Side-chain edits in a minibinder against scytalone dehydratase

The target is scytalone dehydratase from leotiomyceta.

Target sequence: MHLPTLATWLTTALTLTLTQSAAAKVQPTVQPPAPALSFLYTAYVECTETLMLSPGPHGTRKAIPIVGGNFTGPRLSGKILDVGADWGLVDPATGIFSADTRYNLRTDDGADIFIQTSGPKAPSGQLHLRLVFETGSREYYWLNNVVAVGVLTHAADVNGTSILRIDAWNMASDWNSTTFVDA

Starting binder sequence: SKAEIKKLKAQIKSLNAGMAFTLKESAKYIEENKGSSKKVRKKAKRYYAKVKEMFQKVLAILQKNLAEAEAAL

Structure prediction before any mutation:
Amino acid sequence: MHLPTLATWLTTALTLTLTQSAAAKVQPTVQPPAPALSFLYTAYVECTETLMLSPGPHGTRKAIPIVGGNFTGPRLSGKILDVGADWGLVDPATGIFSADTRYNLRTDDGADIFIQTSGPKAPSGQLHLRLVFETGSREYYWLNNVVAVGVLTHAADVNGTSILRIDAWNMASDWNSTTFVDA
Amino acid sequence: SKAEIKKLKAQIKSLNAGMAFTLKESAKYIEENKGSSKKVRKKAKRYYAKVKEMFQKVLAILQKNLAEAEAAL
Repeated sequence: MHLPTLATWLTTALTLTLTQSAAAKVQPTVQPPAPALSFLYTAYVECTETLMLSPGPHGTRKAIPIVGGNFTGPRLSGKILDVGADWGLVDPATGIFSADTRYNLRTDDGADIFIQTSGPKAPSGQLHLRLVFETGSREYYWLNNVVAVGVLTHAADVNGTSILRIDAWNMASDWNSTTFVDA
Repeated sequence: SKAEIKKLKAQIKSLNAGMAFTLKESAKYIEENKGSSKKVRKKAKRYYAKVKEMFQKVLAILQKNLAEAEAAL
């Protein structure tokens, strides 16, 4: 090949590729470190058949009863009460389902915790959830201050009941206890 | 159906992976509390036992469903 211009072009293109790789390695753009996550619990949430599937002005609304289950973790464990539902929504613009739940946890030592979750069904088929806790229990009051996420997978079906596994994680923090301001 | 069997096998695989993680986490909690009071050590062991119990219950459901789906094929 007599094409010094072509050989120079190919050499220049290869050099640019290697130079870009070398520049990235020599002076990398370092992202800030990812937030550390602490494992909170694994829950098995029992849902019965969808009671309502209703198209409306906000999209298709579902009502999926939450009728029981349990959660088990290093700092809290207990049962899911038969009070709650997922009022999820199918976005009319995209067809993406998002969960929108309110339900109740009771710890093995008798504390009541209100939980709300929301988040979309991801392309993987998992739901990626925001978890928000609310409780007046002094033992578990630290839950009011955690920032938590969950990954929901469909674990099993039995006798018209769906069992959903939710692995809950919180942004790692020093919320070990809450100091109360007493009068 | 063959699609149902594939789904059930995937659910069992996902359950086994989640079990490995949660058993590891609950065993770690036992180790972290070896120096704690007798009451706290008992709570840690109950946590491990509960994790194992829930795994076994869900696995049994999936195995039964799989056997039924395979027999219907």

All structures and outcomes described here are computed predictions, and none has been checked by experiment.

The first candidate changes the binder's lysine 7 to asparagine and phenylalanine 21 to tyrosine. It comes out far behind the starting design, which serves as the reference until a candidate overtakes it. In the reference, Lys7 only grazes the target's His154 and Asp157, while Phe21 rests against target Trp169. The candidate has no reliable predicted placement. An added hydroxyl may suit this aromatic contact poorly, but the two edits cannot be separated.

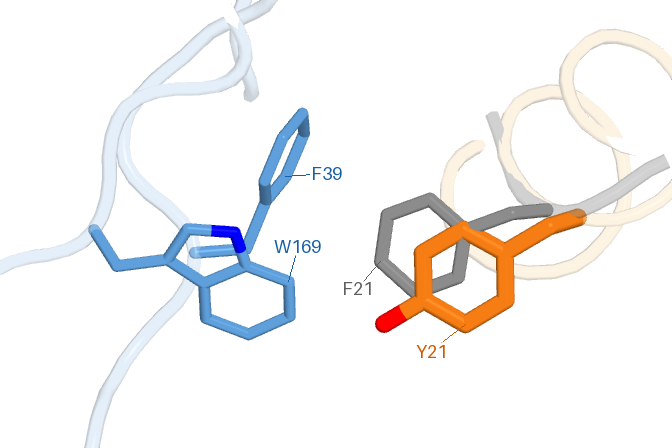
Phenylalanine 21 to tyrosine, overlaid on the reference pose near target Phe39 and Trp169, with the old side chain gray, the new one orange and target residues blue. These views use one predicted model apiece and draw its polar contacts as dashes; the text counts only contacts that most of the models share.

Changing phenylalanine 21 to asparagine and valine 58 to leucine is predicted to be very harmful. No dependable binding pose remains. Asparagine offers target Trp169 little nonpolar surface, and leucine may be too long where Val58 meets target Tyr44.

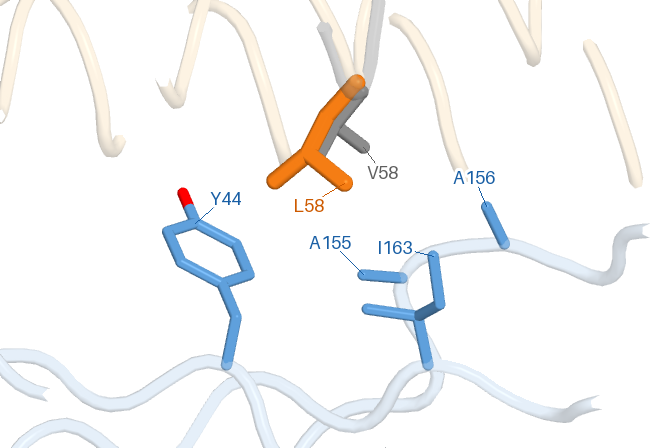
Valine 58 to leucine, overlaid on the reference pose near target Tyr44, Ala156 and Ile163.

With lysine 50 to histidine and leucine 62 to lysine, the binder falls far behind in the prediction. Its placement becomes uncertain. In the reference, Lys50 lies against target Thr72 and Leu62 against target Ala156, whose methyl group could not compensate for a partly buried charge.

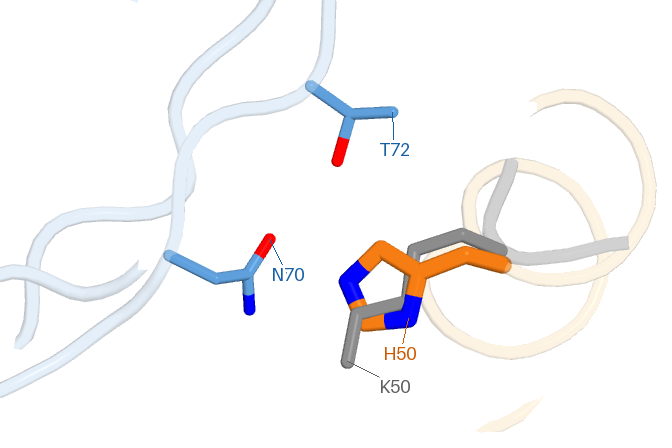
Lysine 50 to histidine, overlaid on the reference pose near target Asn70 and Thr72.

The next candidate combines phenylalanine 21 to methionine with methionine 54 to isoleucine, and comes out far behind. It cannot be placed with confidence. Both new residues are hydrophobic, which suggests that shape matters, whether in the flat ring against target Trp169 or in the flexible chain reaching target Tyr44 and Asn70.

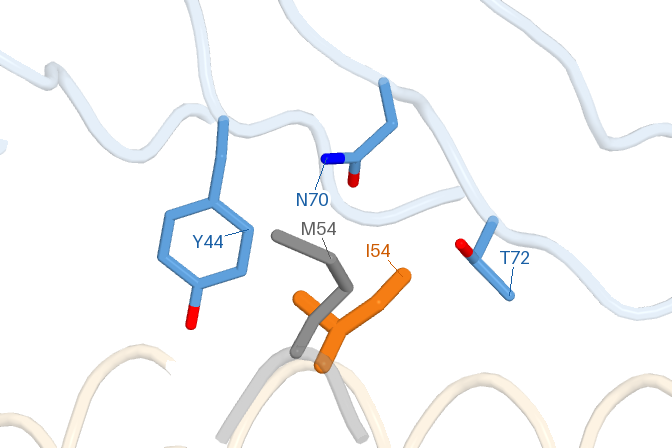
Methionine 54 to isoleucine, with target Tyr44, Asn70 and Thr72.

Lysine 7 to tyrosine, paired with tyrosine 29 to aspartate, is predicted to be strongly harmful. The reference's Tyr29 covers target Pro74 and hydrogen-bonds to its backbone. Short, charged aspartate probably cannot do the same, although there is no trustworthy pose to inspect.

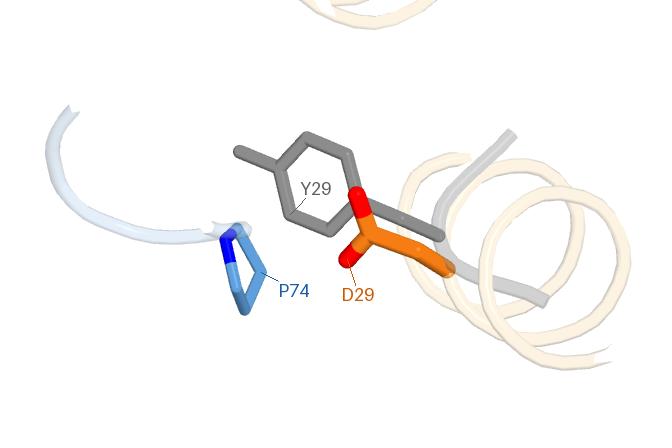
Tyrosine 29 to aspartate, overlaid on the reference pose near target Pro74.

Editing phenylalanine 21 to histidine and methionine 54 to isoleucine leaves the candidate far behind. Its pose is unresolved. Histidine's smaller, more polar ring may be a poor partner for target Trp169, but Ile54 could account for both this result and the earlier one that includes it.

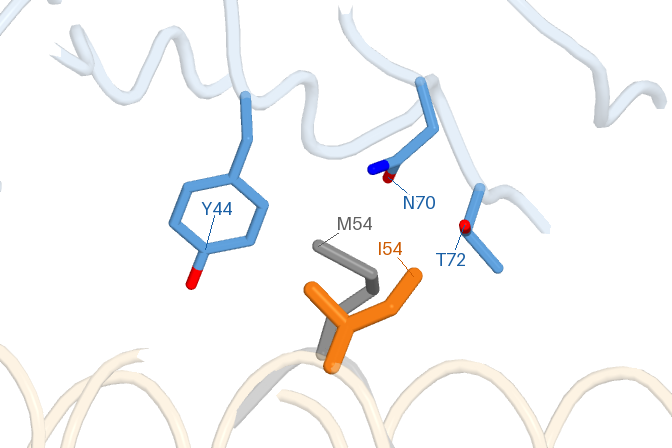
Methionine 54 to isoleucine, overlaid on the reference pose near target Tyr44, Asn70 and Thr72.

Changing threonine 22 to serine and valine 51 to alanine is predicted to be helpful, and this candidate becomes the reference. Thr22 brushes target Phe39 and Thr42, whereas Ser22 brushes target Thr42 and Arg165. Ala51 touches target Thr72 more lightly than valine does. These contacts do not explain the gain, though smaller side chains may let the helices settle better.

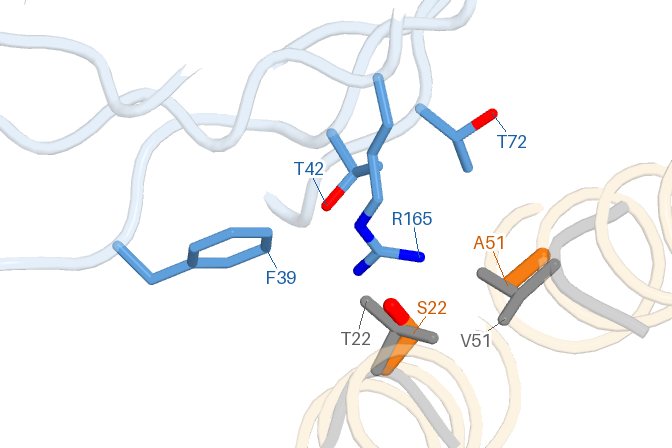
Threonine 22 to serine and valine 51 to alanine, with target Phe39, Thr42, Thr72 and Arg165.

Methionine 19 to leucine with methionine 54 to tyrosine comes out behind the new reference. Tyr54 keeps the contacts with target Tyr44 and Asn70 and adds a hydrogen bond to target Glu46, while binder Lys43 gains one to the backbone of target Arg75. However, target Arg165 loses both a faint contact with binder residue 19 and a hydrogen bond to the backbone of binder Gly18. New hydrogen bonds do not guarantee a net gain.

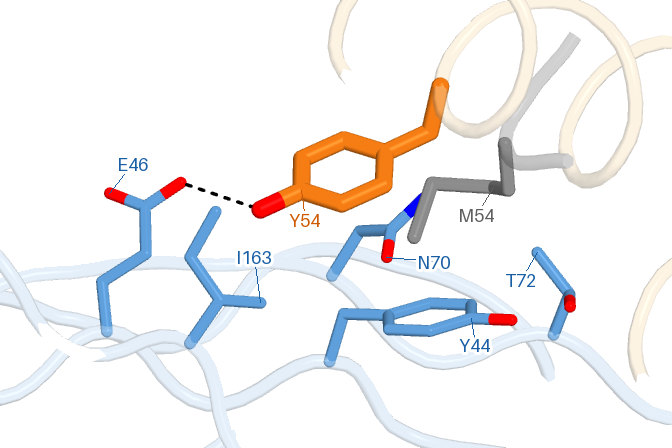
Methionine 54 to tyrosine, with target Tyr44, Glu46 and Asn70.

Together, lysine 7 to histidine and glutamine 11 to phenylalanine are predicted to be very harmful. The original residues only skim the target strand from His154 to Asp157, so lost contacts hardly explain why no reliable pose emerges. There may be too little room for a ring at position 11.

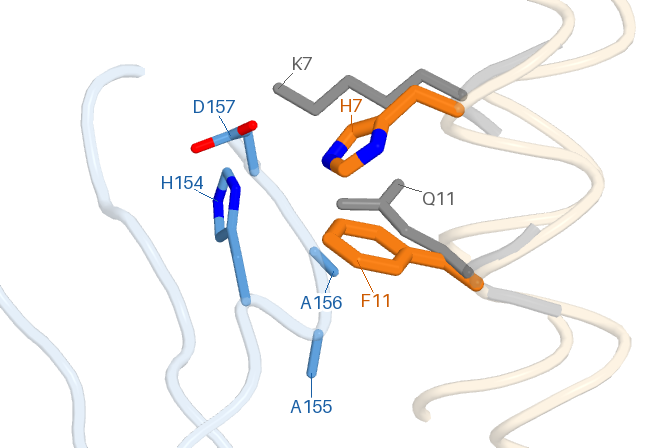
Glutamine 11 to phenylalanine and lysine 7 to histidine, overlaid on the reference pose near target His154 to Asp157.

A candidate with lysine 50 to glutamate and leucine 62 to arginine lands far behind in the prediction. It has no settled placement. In the current reference, Lys50 forms a salt bridge with target Asp108, which glutamate would be expected to repel. Arginine, like lysine before it, would bring a charge up to target Ala156.

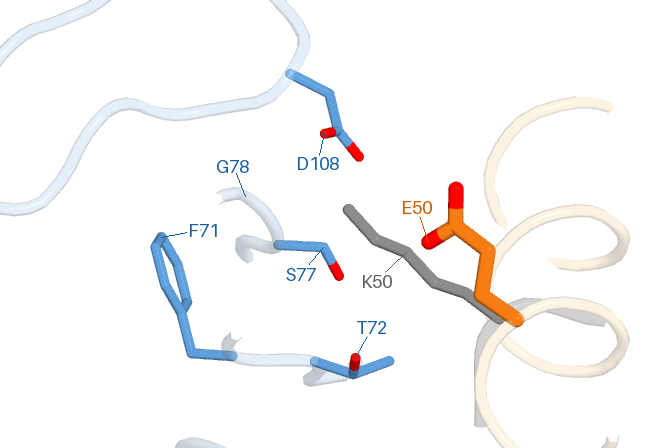
Lysine 50 to glutamate, overlaid on the reference pose near target Thr72, Ser77 and Asp108.

Methionine 54 to tyrosine and valine 58 to methionine also put the binder far behind. Both original residues lean on target Tyr44. Enlarging them together may crowd that ring, although the new pose is too uncertain to confirm this.

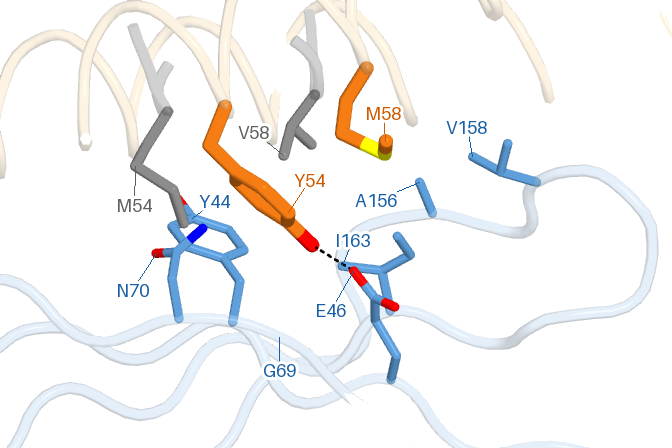
Methionine 54 to tyrosine and valine 58 to methionine, with target Tyr44, Glu46, Asn70 and Ile163.

Changing phenylalanine 21 to serine and lysine 50 to tyrosine is predicted to be severely harmful. No convincing pose results. Serine is probably too small to span target Phe39 and Trp169 as Phe21 now does, and neutral tyrosine cannot form the salt bridge with target Asp108.

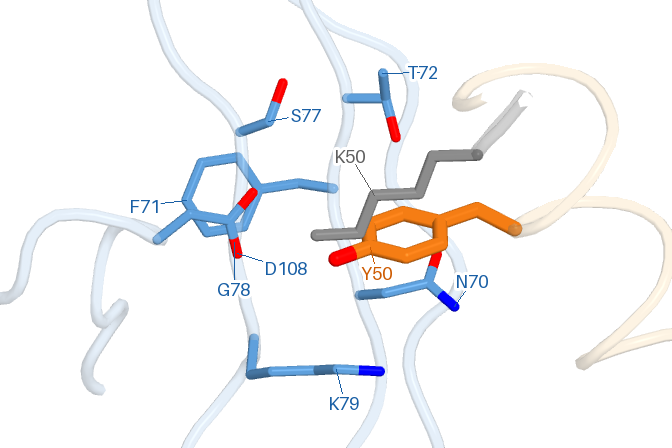
Lysine 50 to tyrosine, with target Thr72, Ser77 and Asp108.

With glutamine 11 to threonine and leucine 15 to asparagine, the candidate comes out far ahead and becomes the reference. Thr11 sits against target Ala155, which glutamine only skims. Asn15 replaces leucine's nonpolar contact with target Tyr44 by a hydrogen bond. Elsewhere, the backbone of binder Ser14 bonds to target Arg165, and binder Glu25 and Tyr29 meet target Phe39 and Arg75, respectively. Binder Gly18 loses its bond to Arg165, and binder Tyr47 leaves target Thr72 and Gly73. The interface appears to adjust as a whole, and neither edit can be credited alone.

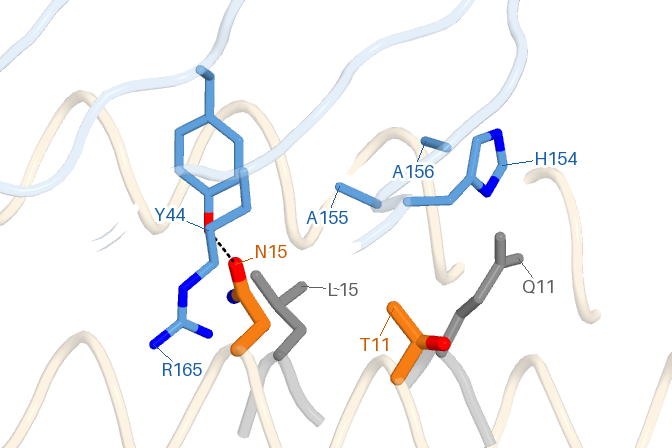
Glutamine 11 to threonine and leucine 15 to asparagine, with target Tyr44, Ala155 and Arg165.

Serine 14 to alanine with isoleucine 61 to glutamate is predicted to be harmful. Ala14 retains the backbone hydrogen bond to target Arg165 but loses the one made by serine's hydroxyl. Glu61 gives up isoleucine's contact with target Val158, and binder Leu62 parts from target Ala156. This nonpolar patch seems ill suited to a carboxylate.

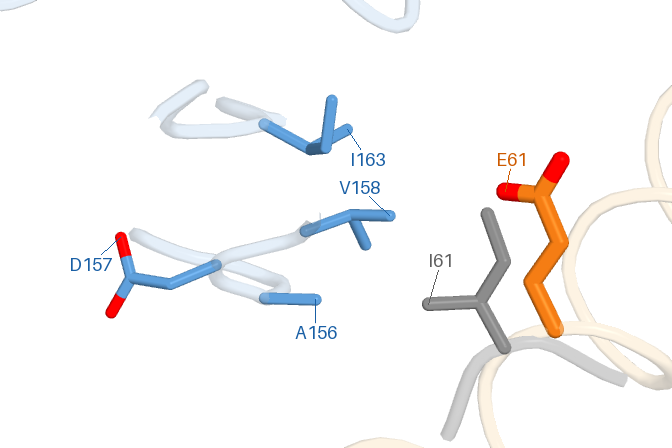
Isoleucine 61 to glutamate, with target Ala156, Asp157, Val158 and Ile163.

The candidate carrying phenylalanine 21 to isoleucine and alanine 51 to asparagine comes out far behind. Ile21 still reaches target Trp169 but no longer target Phe39. Asn51 rests on target Thr72, as alanine does in the current reference, while binder Tyr47 loses a hydrogen bond to target Tyr140. The missing ring, the larger polar residue at 51, or both may be responsible.

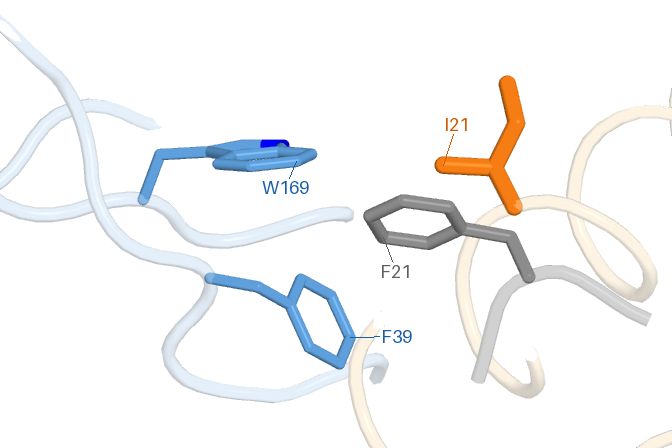
Phenylalanine 21 to isoleucine, with target Phe39 and Trp169.

Serine 26 to histidine with phenylalanine 55 to isoleucine is predicted to be helpful, and both edits are kept. His26 lies against target Gly73 and Pro74, which serine scarcely reaches. Ile55 keeps phenylalanine's contact with target Tyr44 but not with Thr42, and binder Tyr47 loses its bond to target Tyr140. The added packing from histidine may outweigh these losses, though isoleucine could also fit better.

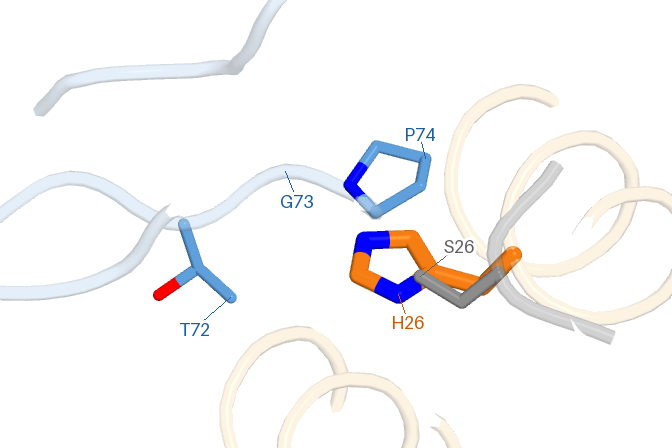
Serine 26 to histidine, with target Thr72, Gly73 and Pro74.

This candidate is the best overall, far ahead of the start and with a confidently predicted interface. It carries forward Thr11, Asn15, Ser22, His26, Ala51 and Ile55.

Final binder sequence: SKAEIKKLKATIKSNNAGMAFSLKEHAKYIEENKGSSKKVRKKAKRYYAKAKEMIQKVLAILQKNLAEAEAAL

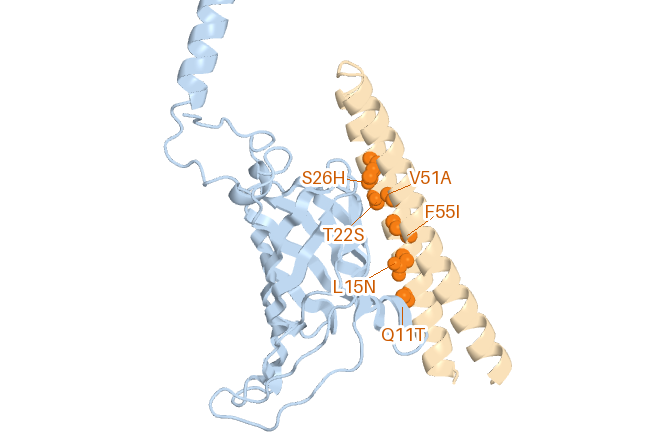
The final complex, with the target pale blue, the binder pale orange and side chains that differ from the start as orange spheres.

The predictions favor a binder with a well-fitted nonpolar face. Phe21 covers target Phe39 and Trp169, while Met54, Ile55 and Val58 gather around target Tyr44. Ile61 and Leu62 meet target Val158 and Ala156, and the rings of His26 and Tyr29 lie against target Pro74. Compact residues are favored at binder positions 11, 22 and 51. So are polar groups with matching partners: Asn15 hydrogen-bonds to target Tyr44 and Arg165, Lys50 pairs with target Asp108, and Lys43 with target Asp109 and Glu139.

The predictions disfavor replacing binder Phe21, Tyr29, Lys50 or Met54, enlarging Val58, placing a bulky ring at 11, or introducing charge at 61 or 62. Because every edit is tested alongside another, these preferences for single positions remain inferences.